The target was the tail terminator, with the sequence: MARPRLELQKILKDIVPNVYFQPPNNLQMAYPCIIYARDNMDVSYADNGPYRHAIRYEVTVIDQNPDSALVDQVALLPLASHNRFFTADNLNHDVFTLYF

The starting antibody Fv, its heavy (HC) and light (LC) chains each numbered sequentially, was: VH: EVQLQESGPSLVKPSQTLSLTCSVTGDSKSFIIWSWIRKFPGNKLEYMGYINYRGSTYYHPSLKSRISITRDTSKNQHYLQLSSVTTEDTATYYCANGGLDYWGEGTLVTVSA VL: DIVLTQSPATLSVTPGDSVSLSCRASQSVPLLLHWYQQKSHESPRLLIKYASFLASGIPSRFSGSGSGTDFTLSINSVETEDFGMYFCQQGLKLPFTFGGGTKLEIK

Every structure and binding outcome here came from computational prediction rather than measurement.

## Round 1: HC 54, LC 30 and 53

Binding under HC R54G, LC P30R and LC F53V was predicted to be severely impaired. HC Arg54 had lain against target Pro66 and Asp67, hydrogen-bonding to the Pro66 backbone. LC Phe53 had covered target Arg3 and Ala54, while LC Pro30 grazed target Asp14. The variant could not be placed reliably, so its contacts offered no explanation, and the starting design remained the incumbent.

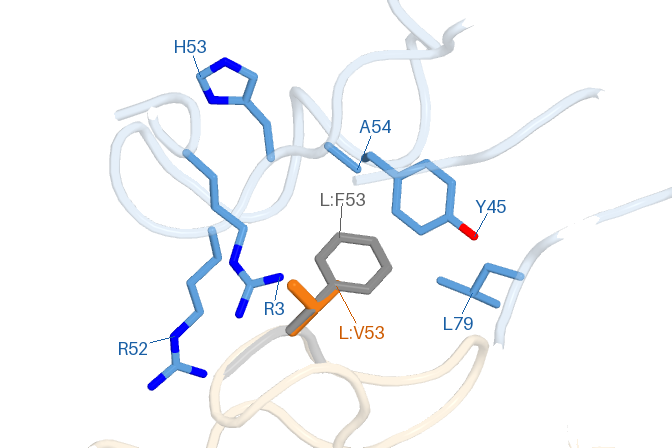
LC F53V laid onto the earlier pose near target Arg3 and Ala54, with the old side chain gray, the new one orange and target residues blue. Only one of the repeated predictions is pictured each time, with dashes for its possible hydrogen bonds; the discussion ignores those that don't recur across predictions.

## Round 2: HC 99 and LC 34

The variant with HC G99R and LC H34F behaved in the model as a badly compromised binder and was dropped. Where glycine had skimmed the target, HC Arg99 pressed against its Leu77 and Pro78 and bonded to its Ala80 backbone. LC Phe34 still met target Pro78. However, HC Ser30 lost target Ser81 and His82, and HC Tyr50 lost target Leu76, suggesting that added bulk had shifted the heavy chain.

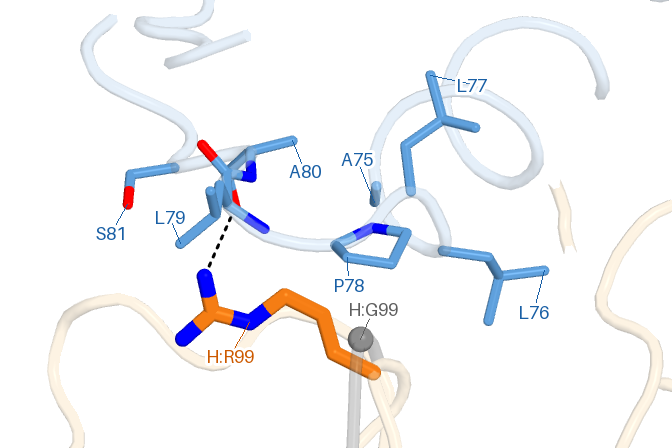
HC G99R beside target Leu77, Pro78 and Ala80.

## Round 3: HC 98 and 99

With HC G98R and HC G99L made, the antibody was expected to bind far worse, and neither was kept. Both glycines had sat lightly against target Ala75 and Leu76. No trustworthy complex emerged, so crowding by two large side chains was only a plausible explanation.

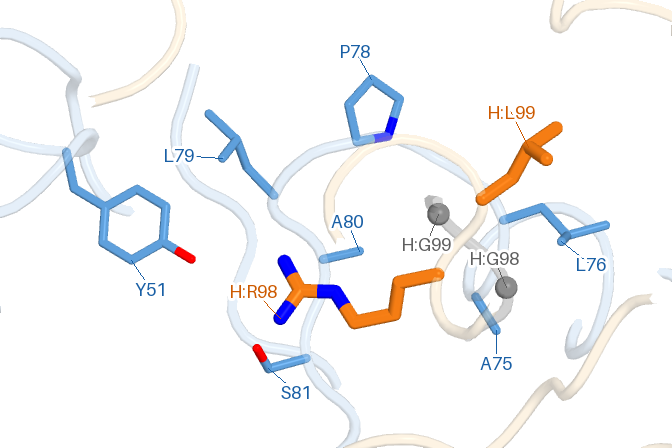
HC G98R and HC G99L near target Ala75, Leu76 and Pro78.

## Round 4: HC 52 and LC 94

The HC N52Y, LC L94V mutant was predicted to bind less avidly than the incumbent and was set aside. HC Tyr52 rested on target Val71 and Asp72 but lacked the asparagine's hydrogen bond to that carboxylate, a likely cost. LC Val94, like the leucine, only brushed target Leu76. LC Tyr50 and LC Ser52 also lost their hydrogen bonds to target Arg3.

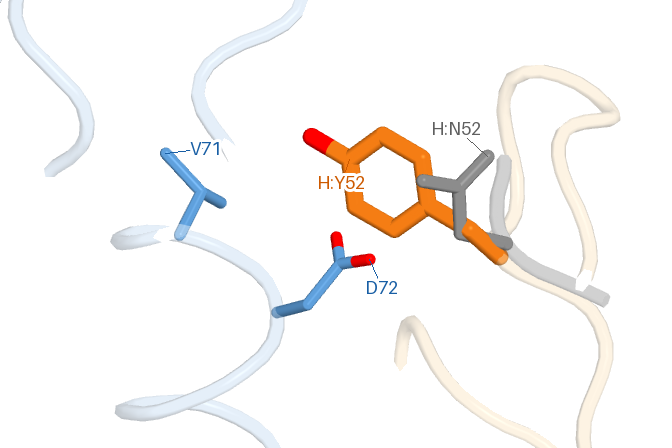
HC N52Y beside target Val71 and Asp72.

## Round 5: HC 98, LC 49 and 92

Computed binding under HC G98R, LC K49E and LC L92V was impaired, so the incumbent stood. HC Arg98 reached the target's Ala80 backbone, LC Glu49 touched target Leu79 as well as Pro78, and LC Val92 gave up a faint contact with target Asp14. Packing even increased elsewhere, so the contacts did not explain the decline.

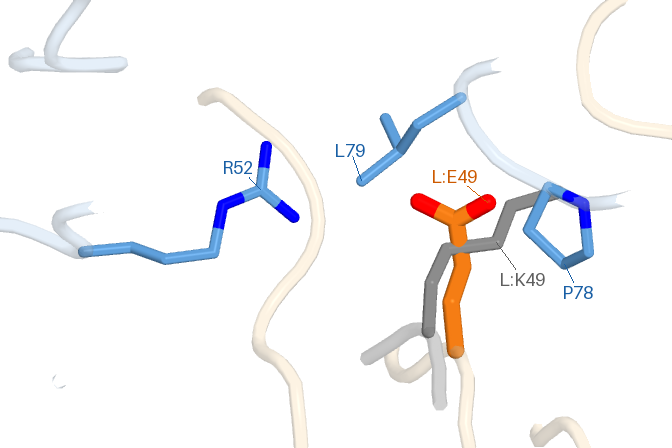
LC K49E near target Arg52, Pro78 and Leu79.

## Round 6: HC 30 and 56

The variant carrying HC S30G and HC S56R was modelled as an improved binder and became the incumbent. HC Ser56 had made no lasting contact, whereas the longer arginine bonded to the target's Asp67 backbone, lay on its Ala69 and formed a salt bridge with its Asp72. HC Gly30 lost packing against target Ser81 but kept the main-chain hydrogen bond with target His82, which needs no side chain. The arginine seemed the likelier contributor, though it was not tested alone.

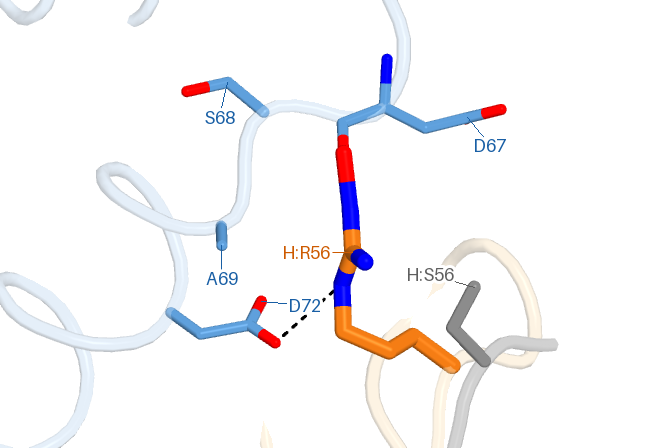
HC S56R with target Asp67, Ala69 and Asp72.

## Round 7: HC 33 and 99

With HC I33V and HC G99A introduced, the antibody was predicted to bind about equally well, and neither was carried forward. HC Val33 kept target Ala75 but no longer packed against target Asp72 or Leu76, while HC Ala99 settled onto that leucine. LC Phe53 lost target Phe100. The added methyl group may have offset some of the lost packing.

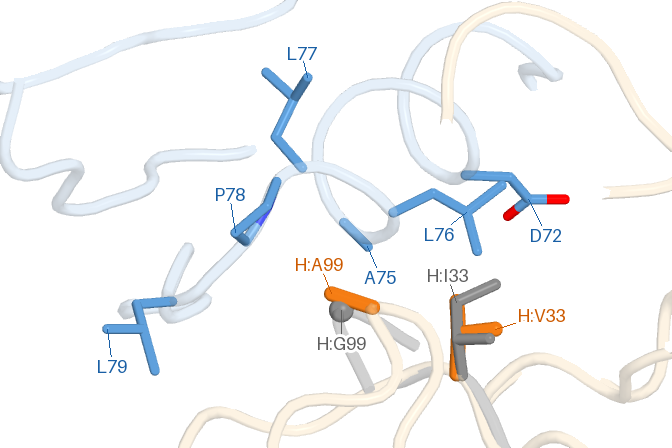
HC I33V and HC G99A near target Asp72, Ala75 and Leu76.

## Round 8: HC 101 and LC 53

The HC D101M, LC F53M mutant was expected to bind much as the incumbent did, and did not replace it. HC Met101 exchanged a hydrogen bond to the target's Leu79 backbone for packing against its Pro78 and Leu79, apparently an even trade. LC Met53 covered target Arg3 and Phe100 as phenylalanine had, suggesting that the ring was dispensable.

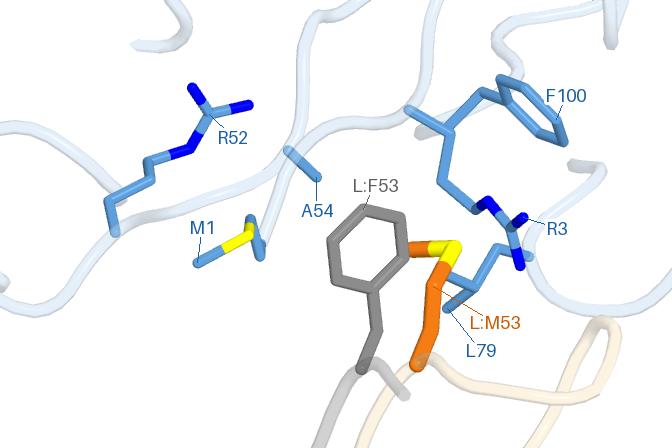
LC F53M beside target Arg3 and Phe100.

## Round 9: HC 99 and LC 31

Predicted binding under HC G99A and LC L31V was preserved, leaving the incumbent in place. This time HC Ala99 only skimmed the target from Ala75 to Pro78, as glycine had. The shorter LC Val31 kept target Arg3 but released target Glu7. LC Phe53 gained target Leu79, while HC Arg54 and HC Asp101 lost their hydrogen bonds to the target backbone.

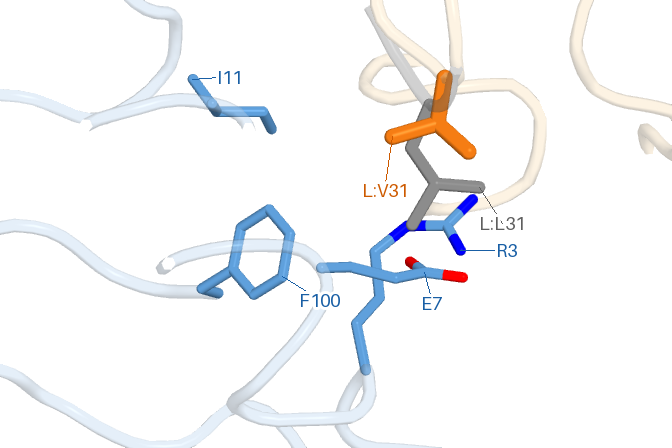
LC L31V near target Arg3 and Glu7.

## Round 10: HC 99 and 101, LC 53

The variant combining HC G99A, HC D101E and LC F53M behaved computationally as an improved binder, and all three were carried forward. HC Ala99 now rested on target Pro78. HC Glu101, one methylene longer than aspartate, met the same proline while retaining the bond to the target's Leu79 backbone. LC Met53 kept target Arg3 and Phe100.

Closer packing around the proline may have outweighed two losses, the HC Arg54 bond to target Pro66 and the LC Leu32 contact with target Ile11. Only the glutamate was previously untried, but its effect was not isolated.

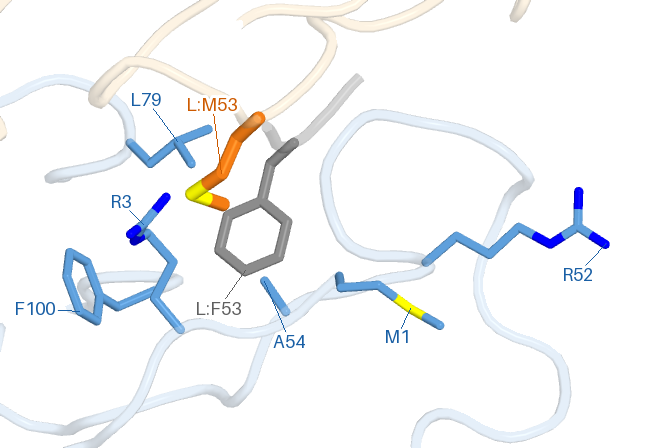
LC F53M among target Arg3, Leu79 and Phe100.

## Round 11: HC 101, LC 31 and 34

Once HC E101Y, LC L31K and LC H34Y were made, the antibody was predicted to bind far worse, and the set was discarded. HC Tyr101 lay on target Leu79 but lost both the backbone bond and target Pro78. LC Lys31 left target Arg3 and scarcely reached target Glu7, while LC Tyr34 kept target Pro78. LC Tyr50, Ser52 and Met53 all lost target Arg3 too, so weakening of two polar anchors was a likely cause.

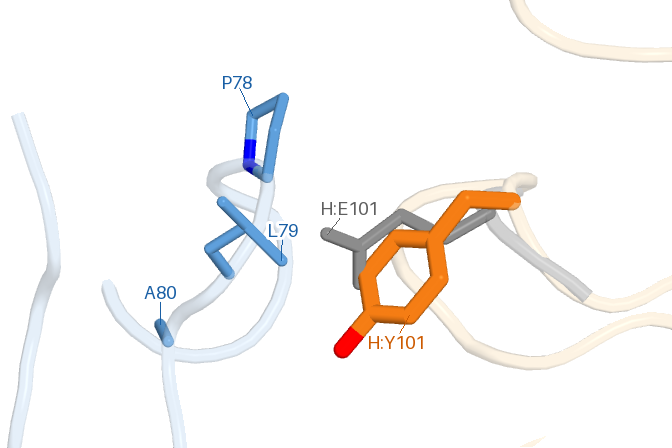
HC E101Y beside target Pro78, Leu79 and Ala80.

## Round 12: LC 30 and 31

The LC P30L, LC L31V mutant was computed to bind more avidly than the incumbent and succeeded it. Proline had merely grazed target Lys10, whereas LC Leu30 lay against the target helix at Lys10 and Ile11, whose aliphatic atoms suit a leucine. LC Val31 again kept only target Arg3. Nearby, LC Leu32 gained target Ile11 and Leu77, and LC Leu92 gained target Asp14. Since the valine had appeared in the neutral round 9 variant, the leucine was the more probable source of the gain.

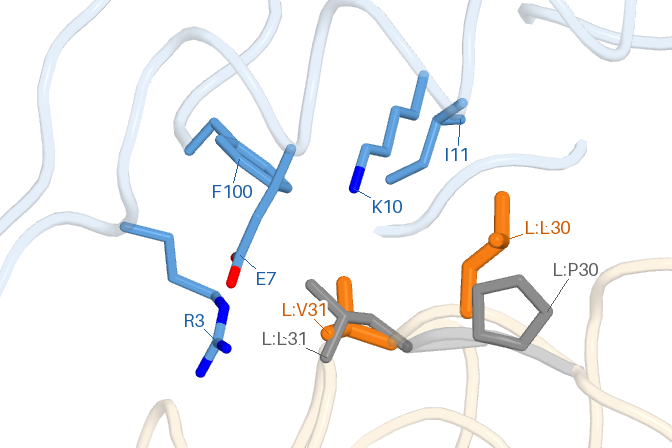
LC P30L and LC L31V near target Arg3, Lys10 and Ile11.

## Round 13: HC 50, LC 31 and 54

Modelled binding under HC Y50R, LC V31D and LC L54I was greatly impaired, and the incumbent held. HC Arg50 replaced a hydrogen bond to target Asp72 with a salt bridge but lost target Leu76. LC Asp31 paired with target Arg3 yet sat near the like charge of target Glu7. LC Ile54 remained marginal at target Arg52. HC Tyr53 also lost target Asp94, and LC Leu92 lost target Asp14. The new salt bridges apparently could not repay the repulsion and missing contacts.

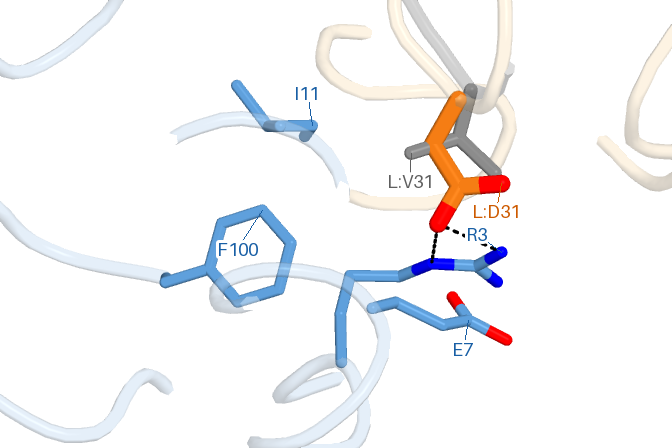
LC V31D near target Arg3 and Glu7.

## Round 14: LC 92 and 94

The variant with LC L92V and LC L94N was modelled as roughly equivalent to the incumbent and was not adopted. Packing by the two leucines on target Asp14 and Leu76, respectively, faded to glancing contact, and LC Lys93 lost its salt bridge with that aspartate. These contacts seemed to contribute little.

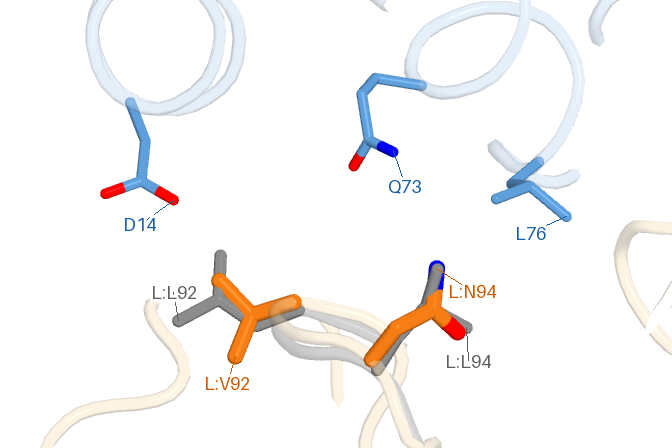
LC L92V and LC L94N near target Asp14, Gln73 and Leu76.

## Round 15: HC 32 and 101, LC 31

Given HC I32K, HC E101I and LC V31Y, the antibody was expected to bind far worse, and none was retained. HC Ile32 had nestled against target Ala75, His82 and Phe96, a largely nonpolar patch, where lysine kept only the histidine. HC Ile101 lost the bond to the target's Leu79 backbone and most contact with its Pro78. LC Tyr31 moved from target Arg3 to Glu7, and HC Tyr53 lost target Asp94. Any of these could have contributed.

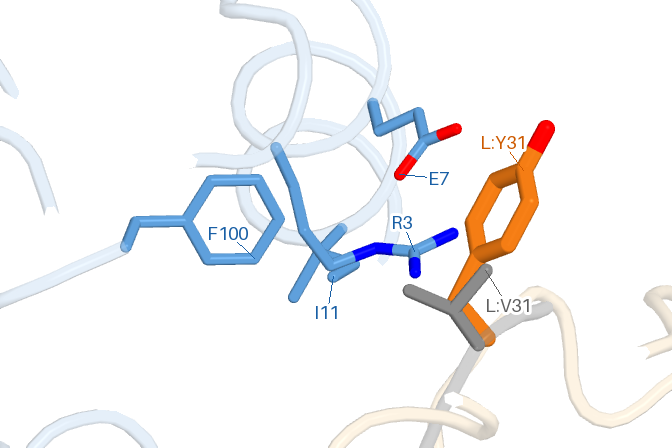
LC V31Y beside target Arg3, Glu7 and Ile11.

## Round 16: LC 31 and 55

The LC V31L, LC A55D mutant was predicted to bind about as avidly as the incumbent, which stayed. The restored leucine met target Glu7 instead of Arg3, and LC Asp55, like alanine, found no stable partner. LC Met53 gained target Leu79, while HC Arg56 lost its bond to target Asp67. Tolerance of this reversion again pointed to LC Leu30 as the useful change in round 12.

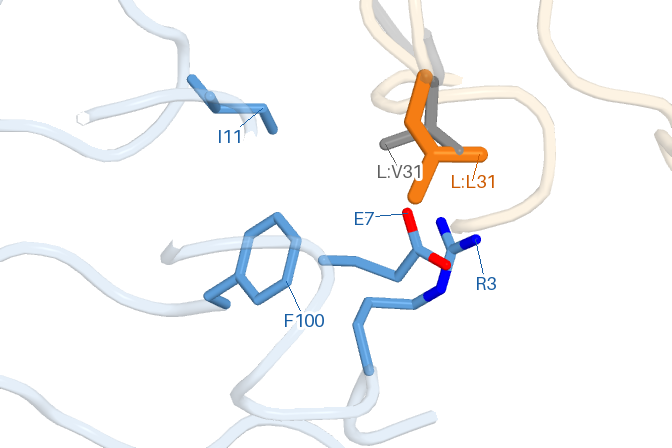
LC V31L near target Arg3 and Glu7.

## Round 17: LC 49 and 52

Binding under LC K49M and LC S52T was computed to be preserved, and neither was taken up. LC Met49, a framework residue, covered target Pro78 and Leu79 as lysine had, suggesting that the aliphatic chain mattered more than the positive charge. LC Thr52 retained a hydroxyl and the hydrogen bond to target Arg3. HC Arg56 again lost its bond to target Asp67.

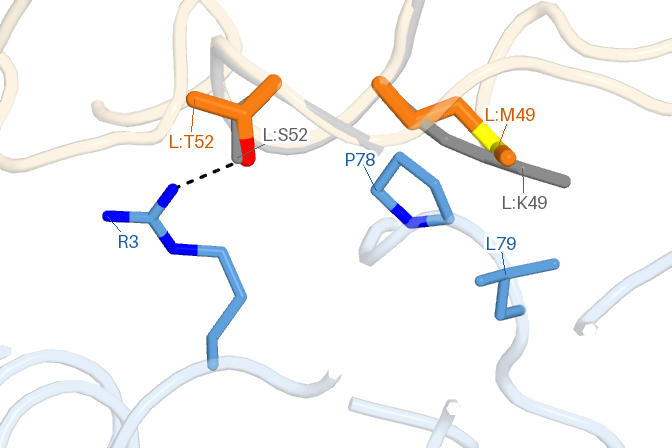
LC K49M and LC S52T with target Arg3, Pro78 and Leu79.

## The final design

The best design overall came from round 12: VH: EVQLQESGPSLVKPSQTLSLTCSVTGDSKGFIIWSWIRKFPGNKLEYMGYINYRGRTYYHPSLKSRISITRDTSKNQHYLQLSSVTTEDTATYYCANGALEYWGEGTLVTVSA VL: DIVLTQSPATLSVTPGDSVSLSCRASQSVLVLLHWYQQKSHESPRLLIKYASMLASGIPSRFSGSGSGTDFTLSINSVETEDFGMYFCQQGLKLPFTFGGGTKLEIK

It carried HC S30G, S56R, G99A and D101E with LC P30L, L31V and F53M, and was predicted to bind far better than the start, through a confidently modelled interface.

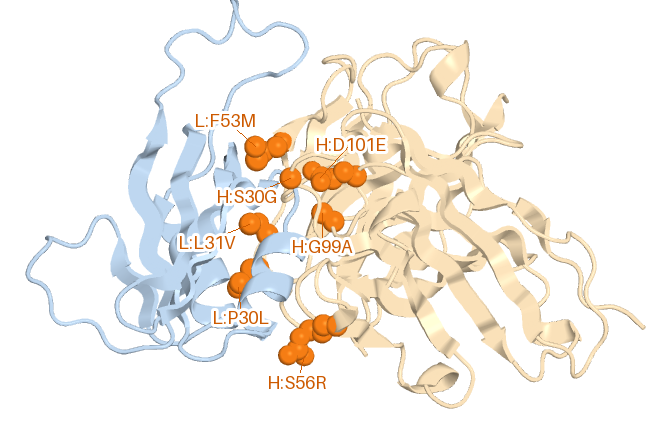
The final complex, with the target pale blue, the binder pale orange and the substituted side chains as orange spheres.

## What this target wanted

The predictions favored close nonpolar packing along the target from Ala75 to Leu79, flanked by polar anchors. HC Ile32 and Ile33 supplied aliphatic bulk, while a small HC Ala99, together with LC His34, Lys49 and Tyr50, surrounded target Pro78. HC Glu101 combined packing there with a hydrogen bond to the target backbone. Target Asp72 was best served by hydrogen-bond donors at HC 50 and 52 and a long cation at HC 56, with HC Tyr53 engaging target Asp94. Around target Arg3, the models favored keeping the LC Tyr50 backbone bond, a hydroxyl at LC 52, methionine or phenylalanine at LC 53, and valine or leucine at LC 31. Leucine at LC 30 extended the interface onto target Lys10 and Ile11.

The predictions disfavored variants with large residues at HC 98 or 99, phenylalanine or tyrosine at LC 34, charge at HC 32 or LC 31, or replacements for HC Tyr50 or Asn52. Each came with other substitutions, so these warnings remained inferences. New salt bridges and extra contacts did not ensure better predicted binding, and the gains came when contacts were added while the main anchors stayed in place.